# A nanobody interface with an Azospirillum antitoxin

## The starting design

The binder is a 122-residue nanobody (VHH), and the target is an antitoxin from Azospirillum, possibly a single domain of it.

Target sequence: MATRHEDSPEHKKAHDLAEQALDKAAGGDPRKARDLIEEAKSIDPKIGEEMAREAAEDQKKADKFVDKTDR

Starting nanobody: QVQLQESGGGLVQAGGSLRLSCAASGNIFEFFPSGWYRQAPGKEREFVAGIALFDGTTYADSVKGRFTISRDNAKNTVYLQMNSLKPEDTAVYYCAVRIRRRGSRGGSKNYWGQGTQVTVSS

Predicted complex (target, then binder):
């Protein structure tokens, strides 16, 4: 039975670093954001592919924009 | 505070080209999905082209092969190169970015520019 990659401590740490990177980017610090992404990728190389897949799914939501709470 | 400013619209004859620009106050396009939408009179706003983290691009079928989205992270700018323009491309073009913050997990906020008019005449 295959182990669950998403449950590994390395994956969880890399995902947390990637989430911190997005917070830094949103806060106007793209250099720190880039550094955090590089750290996340060094820990779990697949995190970049996962983040790209999540972004593509979010892009689909923008195609069908319904702004129920955008005020 | 995210502010987006489109430019590059105008009047062009069918078969011509235009390049739209969308500038942001911060370097958000490197990390967050962004793109171009358009709205013609009497029609709903429709997706045109998008660019996401790691340069993933997506195009509406009606513009594939004619339009190219790109970005320049040093200038905090996303571009839409529009070639072989048709009267059917006439619309107000909007740029948008979808930003997720850690405390808003499961939700996102779209930021829109004010739009730039593109008019393609025969």
């Amino acid at each position: 039975m295959a182990t669950r990659h998403e449950d590994s401590p390395e994956h969880k740490k890399a995902h947390d670093l990637a989430e911190q990177a997005l917070d830094k980017a949103a806060g106007g610090d793209p250099r720190k954001a880039r550094d955090l992404i590089e750290e996340a990728k060094s820990i779990d190389p697949k995190i970049g592919e996962e983040m790209a897949r999540e972004a593509a799914e979010d892009q689909k939501k923008a195609d069908k924009f319904v702004d129920k709470t955008d005020r | 505070q995210v502010q987006l400013q489109e430019s590059g619209g105008g009047l062009v004859q069918a078969g011509g080209s235009l390049r739209l620009s969308c500038a942001a106050s911060g370097n958000i396009f490197e990390f967050f999905p962004s793109g171009w939408y358009r709205q013609a009179p009497g029609k709903e706003r429709e997706f045109v082209a998008g660019i996401a983290l790691f340069d993933g691009t997506t195009y509406a079928d009606s513009v594939k092969g004619r339009f190219t989205i790109s970005r320049d992270n040093a200038k905090n700018t996303v571009y839409l190169q529009m070639n072989s323009l048709k009267p059917e491309d006439t619309a107000v073009y909007y740029c948008a970015v979808r930003i997720r913050r850690r405390g808003s997990r499961g939700g996102s906020k779209n930021y829109w520019g004010q739009g730039t008019q593109v008019t393609v005449s025969s």

Numbering runs sequentially along each chain, with no antibody scheme. All structures and binding outcomes here are computed, and none is measured.

The nanobody lies against the target's helices. In CDR1, Glu30 forms a salt bridge with target Arg34, Phe31 rests against target Ala25, Pro30, Ala33, Arg34 and Ile37, and Phe32 covers target Leu22, Ala25 and Ala26. Phe54 of CDR2 meets target Gly48 and Met51, and framework Tyr37 meets target Asp63. In CDR3, Arg98 lies against target Asp58, Arg101 hydrogen-bonds to the backbone of target Ala26, and Arg100 and Arg102 pair with target Asp16, Glu19 and Asp23.

Each variant is made from, and compared with, the best design so far, called the template.

## CDR2 and CDR3 contacts

Introduced into the binder, Gly56→Tyr gives an improved predicted affinity, and the variant becomes the template. The CDR2 glycine has no persistent contact, whereas tyrosine lies against target Ala52, Arg53 and Ala56. Its ring probably helps by covering the exposed alanine methyl groups. Binder Pro33 and Ser34 also gain contacts with target Gln59.

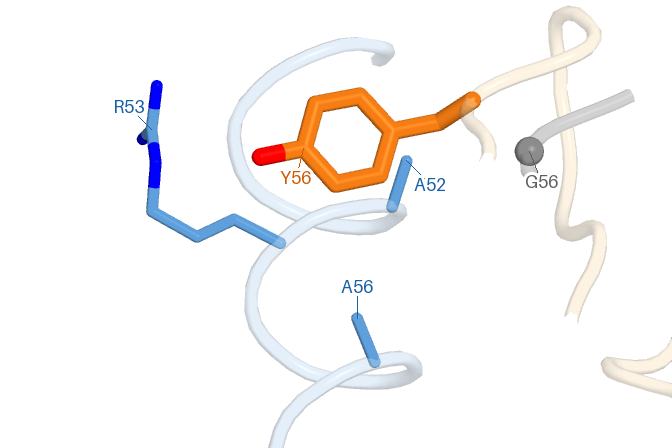
Gly56→Tyr beside target Ala52, Arg53 and Ala56, with the old residue in gray, the new one in orange and the target's residues in blue. These views use one predicted model apiece and draw its polar contacts as dashes; the discussion ignores those that don't recur across predictions.

For the Arg102→Tyr variant, the predicted strength of binding stays about the same, and the template is kept. The arginine has a salt bridge to target Asp16 and a backbone hydrogen bond to target Asp23, while tyrosine only grazes Asp23. These polar contacts apparently contribute little, perhaps because water competes for them.

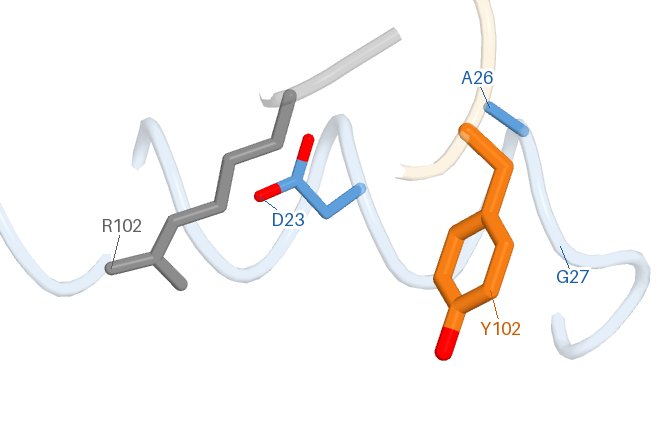
Arg102→Tyr near target Asp23, Ala26 and Gly27, with the old binder superposed on the new pose.

With Leu53→Val + Arg98→His + Lys109→Arg, the binder is predicted to hold the target far less tightly, and the variant is dropped. No reliable binding mode emerges. In the template, Leu53 brushes target Ile37 and Ala52, Lys109 brushes target Asp70, and Arg98 has no lasting contact. Such sparse contacts do not explain the loss, and no single mutation can be blamed.

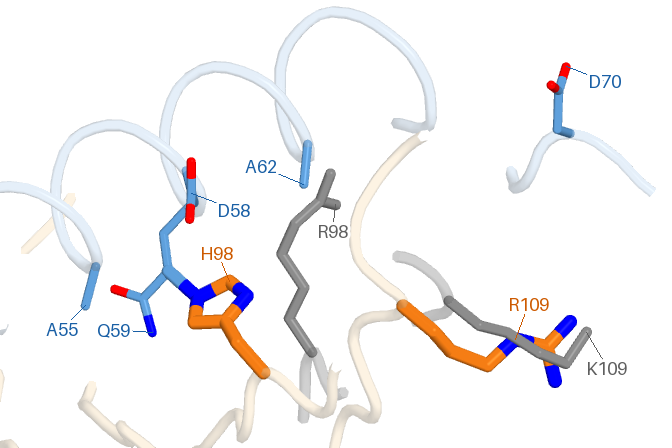
Arg98→His and Lys109→Arg, with target Ala55, Asp58, Gln59, Ala62 and Asp70.

When introduced alone, Leu53→Gln impairs modelled binding and is not kept. Glutamine makes only glancing contact with target Leu22, Met51, Ala52 and Ala55, nonpolar neighbors that probably suit an amide poorly. Binder Tyr37 gains a hydrogen bond to target Asp63, but Pro33, Ser34 and Tyr37 lose contacts with target Gln59.

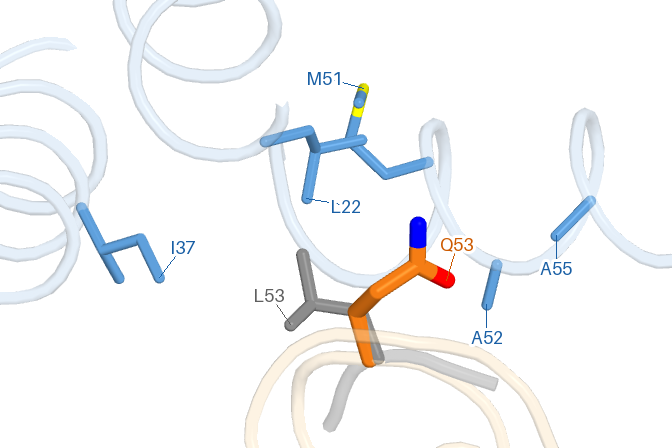
Leu53→Gln among target Leu22, Ile37, Met51, Ala52 and Ala55.

## The helix face around target Gln59

Relative to the template, Pro33→Gly weakens the predicted association and is discarded. The CDR1 proline sits against target Ala55 and Gln59, whereas glycine scarcely reaches Gln59. Removing the side chain probably leaves this part of the helix uncovered.

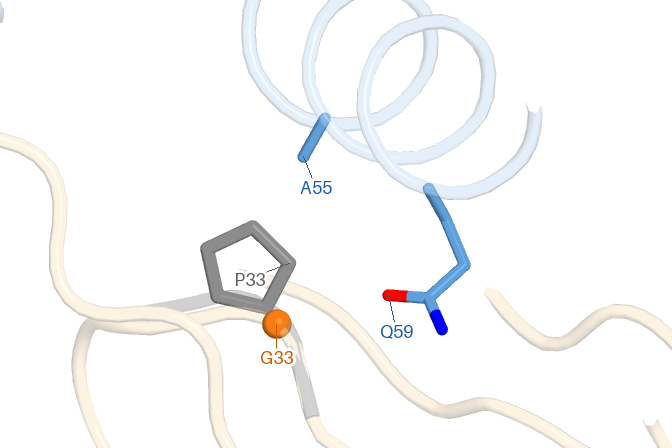
Pro33→Gly opposite target Ala55 and Gln59.

Introduced together, Gly50→Ser + Ile51→Ser + Tyr56→Met give a compromised predicted affinity, so the template stands. Ser50 meets target Gln59 more fully than glycine does, while Ser51 loses the isoleucine's faint contact with it. Met56 keeps target Ala52 and Ala56 but gives up Arg53. The lost ring may matter, although its effect cannot be separated from that of the serines.

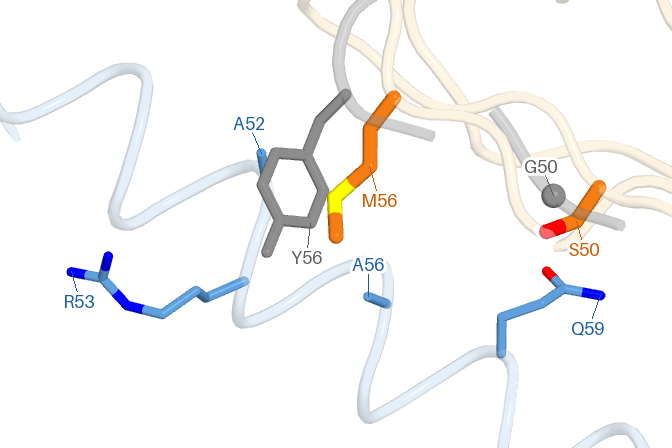
Tyr56→Met and Gly50→Ser, with target Ala52, Arg53, Ala56 and Gln59.

For the Pro33→Leu + Arg101→Ala + Arg105→Pro variant, the computed strength of binding grows, and all three mutations enter the template. Leu33 retains the contacts with target Ala55 and Gln59. Binder position 101 trades target Ala26 for Asp23, and position 105 stays clear of the target. The nanobody settles differently, losing hydrogen bonds involving target Gln59 and bringing binder Arg45 near the like-charged target Arg71, while binder Arg98 gains a salt bridge to target Asp58. This variant alone cannot apportion the credit.

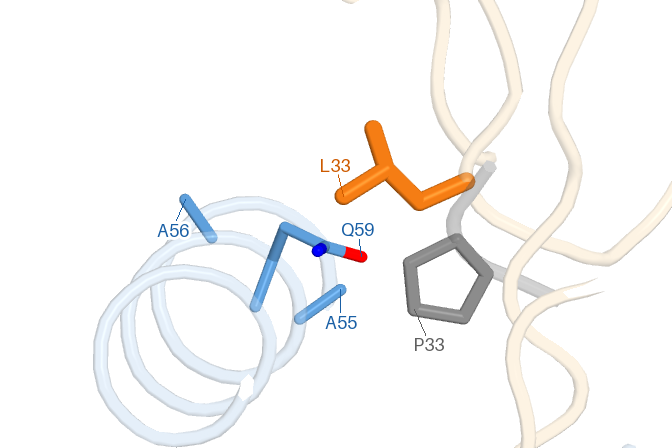
Pro33→Leu beside target Ala55, Ala56 and Gln59.

## Nonpolar side chains of CDR1 and CDR2

With Phe32→Leu, the binder is predicted to bind far less tightly, and phenylalanine stays. The ring spans target Leu22, Ala25 and Ala26, whereas the leucine variant cannot be placed on the target with confidence. Since both residues are hydrophobic, the patch seems to need the ring's broad, flat shape.

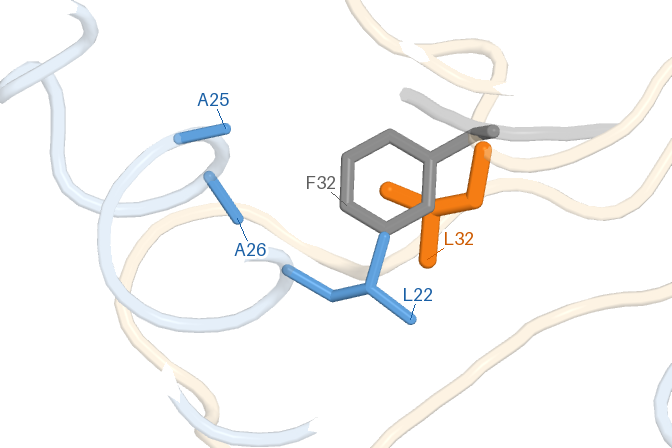
Phe32→Leu over target Leu22, Ala25 and Ala26.

When introduced into this binder, Leu53→Tyr + Arg102→His + Asn110→Leu severely impair predicted binding and are rejected. The model finds no dependable complex. In the template, Leu53 contacts target Ile37, Arg102 engages target Asp16, Glu19 and Asp23, and Asn110 skims target Gln59, Ala62 and Asp63. Position 102 tolerated tyrosine earlier, which points tentatively toward the other two mutations.

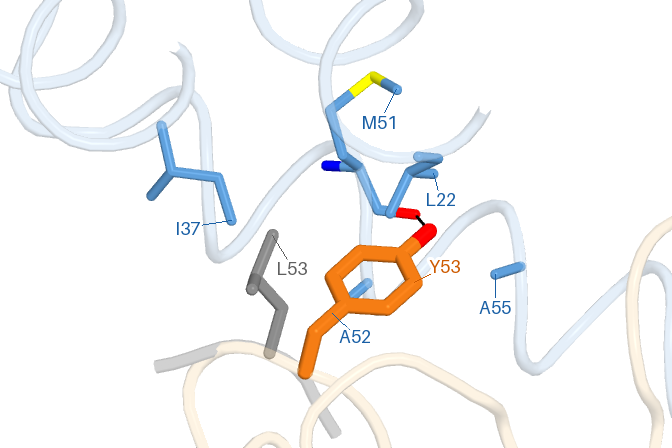
Leu53→Tyr among target Leu22, Ile37, Met51, Ala52 and Ala55.

Relative to the template, Phe54→Ala greatly strengthens the predicted association and is carried forward. The phenylalanine reaches target Ile37, Lys41, Ile47 and Gly48. Alanine meets only Gly48 and Glu49, while binder Tyr56 regains target Arg53. A plausible reading is that the ring holds CDR2 away from the helix, and a methyl group lets the loop seat against the target's glycine.

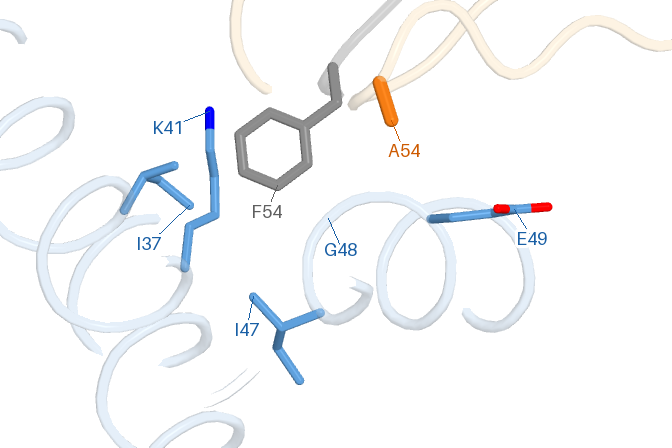
Phe54→Ala, with target Ile37, Lys41, Ile47, Gly48 and Glu49.

Introduced into the binder, the reversion Leu33→Pro gives a much lower predicted affinity, so leucine remains. Proline keeps target Ala55 but no longer reaches Gln59. Binder Tyr37, Ala54 and Tyr56 also lose contacts with target Asp63, Glu49 and Arg53, respectively. This isolates a benefit of leucine in the current template, probably because its longer side chain bridges to the helix better.

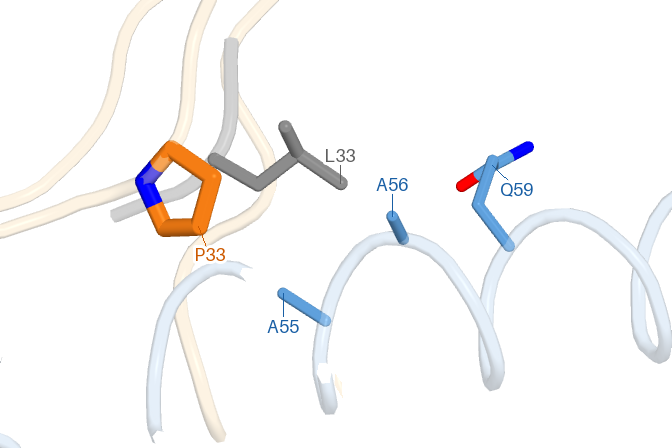
Leu33→Pro beside target Ala55, Ala56 and Gln59.

## The surface from target Ala55 to Asp63

For the Arg98→His variant, the modelled strength of binding shrinks sharply, and the mutation is not adopted. Histidine lies against target Ala55, Asp58 and Gln59 but lacks the arginine's salt bridge to Asp58, and binder Tyr37 loses its hydrogen bond to target Asp63. Shorter and mostly neutral, histidine is probably a poor partner for this acidic stretch. The same mutation may have contributed to the earlier loss with Leu53→Val and Lys109→Arg, although Arg98 had no salt bridge in that template.

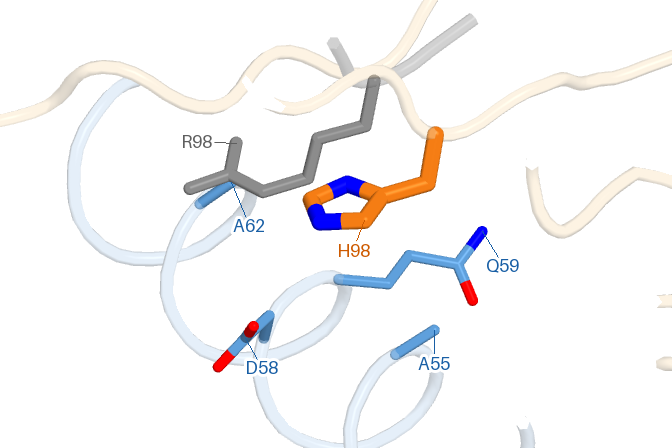
Arg98→His near target Ala55, Asp58, Gln59 and Ala62.

With Phe31→Thr + Phe32→Tyr + Leu33→Phe, the binder is expected to bind far less tightly, and the template is unchanged. Thr31 keeps none of the phenylalanine's contacts. Tyr32 retains target Leu22 but exchanges Ala25 and Ala26 for Ala55, and Phe33 meets target Ala55 and Ala56 without Gln59. The nanobody moves, and the salt bridge from binder Glu30 to target Arg34 breaks. CDR1 appears to lose its hold, though the mutations' shares are unresolved.

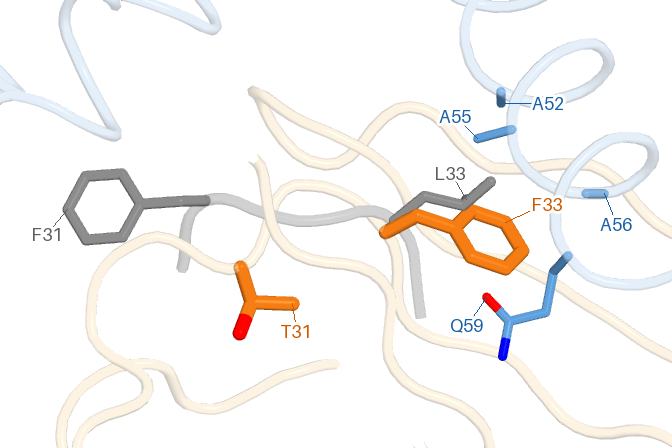
Phe31→Thr and Leu33→Phe, with target Ala52, Ala55, Ala56 and Gln59 and the old binder superposed on the new pose.

When combined, Leu33→Pro + Ala54→Phe + Arg98→His strongly impair computed binding and are set aside. Pro33 still meets target Ala55 and Gln59, Phe54 returns to target Ile37, Lys41 and Gly48, and His98 only brushes target Asp58 and Ala62. The binder repositions, and its Tyr37 and Asn110 lose their hydrogen bonds to the target. The result agrees with the single-mutation comparisons at all three positions.

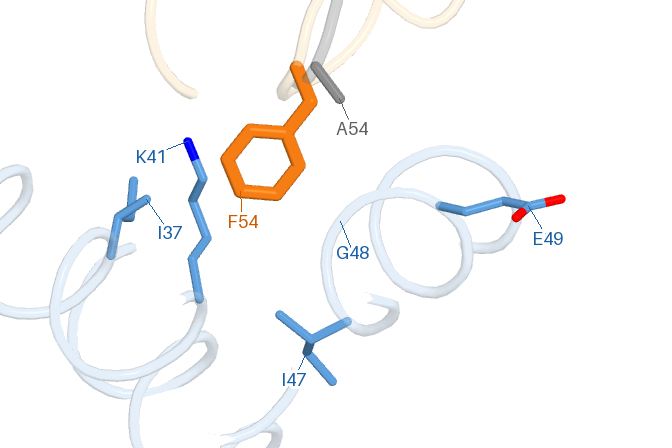
Ala54→Phe, with target Ile37, Lys41, Ile47, Gly48 and Glu49.

Relative to the template, Ser108→Ala leaves the predicted association essentially unaltered and is not carried forward. Either side chain makes only marginal contact with target Asp58, so the hydroxyl at this CDR3 position seems dispensable.

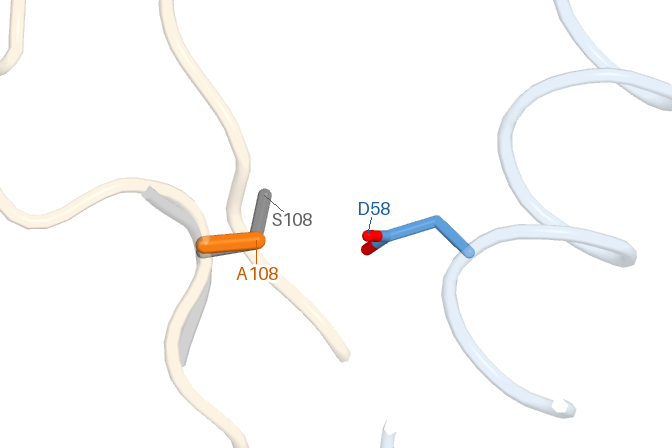
Ser108→Ala near target Asp58.

## The neighborhood of target Ile37

Introduced into the binder, Leu53→Phe gives a greatly reduced predicted affinity, and leucine is retained. Leucine here contacts target Gly48, and the ring adds Ile37 and Lys41. However, binder Ala54 loses target Gly48 and Glu49, and binder Tyr56 loses target Arg53. Much like Phe54, a ring directed toward Ile37 and Lys41 seems to keep the rest of CDR2 from seating.

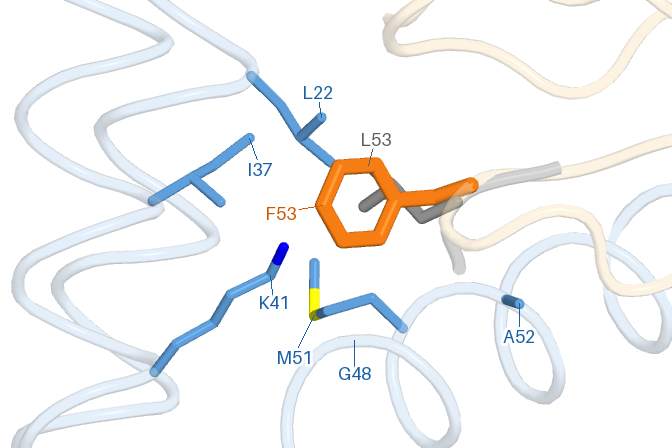
Leu53→Phe among target Leu22, Ile37, Lys41, Gly48, Met51 and Ala52.

For the Phe31→Leu variant, the predicted strength of binding falls steeply, so the template stands. Phenylalanine occupies the site formed by target Ala25, Pro30, Ala33, Arg34 and Ile37, whereas leucine yields no trustworthy complex. The smaller side chain probably underfills this site.

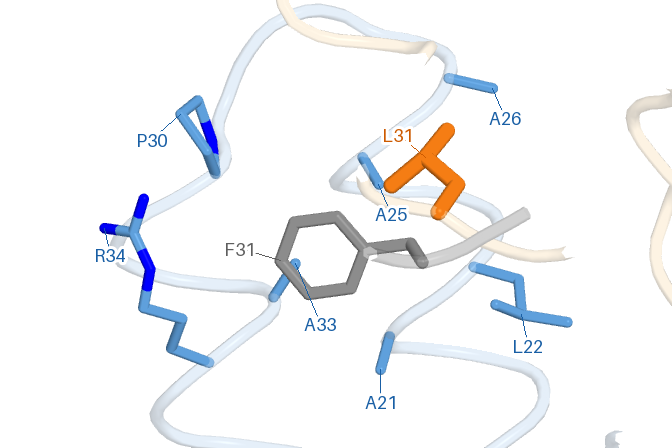
Phe31→Leu with target Ala21, Leu22, Ala25, Ala26, Pro30, Ala33 and Arg34, the variant superposed on the earlier design's pose.

With Phe31→Ile, the binder is predicted to bind far less tightly, and phenylalanine is kept. Again no binding mode is well defined, so there are no new contacts to inspect. Leucine and isoleucine branch differently yet fare alike, suggesting that the site needs an aromatic ring's size and flatness.

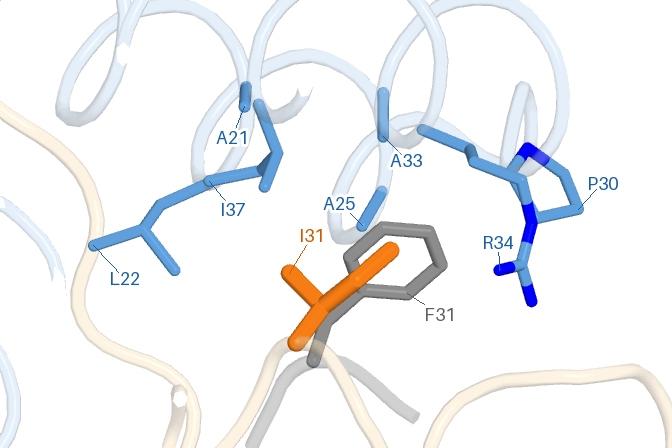
Phe31→Ile, with target Ala21, Leu22, Ala25, Pro30, Ala33, Arg34 and Ile37.

## The final design and the target's preferences

The best design carries Pro33→Leu + Phe54→Ala + Gly56→Tyr + Arg101→Ala + Arg105→Pro. It is predicted to bind far better than the starting nanobody, and its interface is modelled with confidence.

Final nanobody: QVQLQESGGGLVQAGGSLRLSCAASGNIFEFFLSGWYRQAPGKEREFVAGIALADYTTYADSVKGRFTISRDNAKNTVYLQMNSLKPEDTAVYYCAVRIRARGSPGGSKNYWGQGTQVTVSS

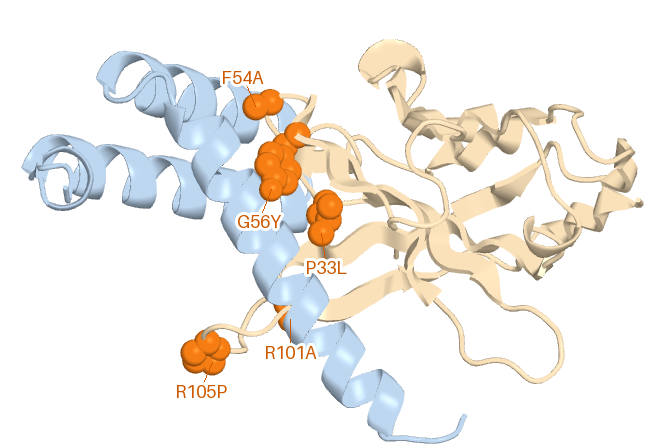
The whole final complex, with the target in pale blue, the binder in pale orange and the side chains that differ from the start as orange spheres.

The predictions favor a CDR1 with phenylalanines at positions 31 and 32, covering the largely nonpolar surface from target Leu22 to Ile37, followed by leucine at 33 against target Ala55 and Gln59. In CDR2, they favor leucine at 53, a small alanine at 54 against target Gly48, and tyrosine at 56 over target Ala52 and Arg53. In CDR3, they favor arginine at 98, paired with target Asp58.

Binder Glu30 and Arg100 supply further salt bridges, and binder Tyr37 and Asn110 supply hydrogen bonds, but none is tested alone. Binder positions 102 and 108 each tolerate the one single mutation tried.

The predictions disfavor aliphatic replacements for the CDR1 rings, glycine or proline at 33, glutamine at 53, phenylalanine at 53 or 54, and histidine at 98. Overall, they favor rings over the alanine-rich patches and little bulk where CDR2 approaches target Gly48.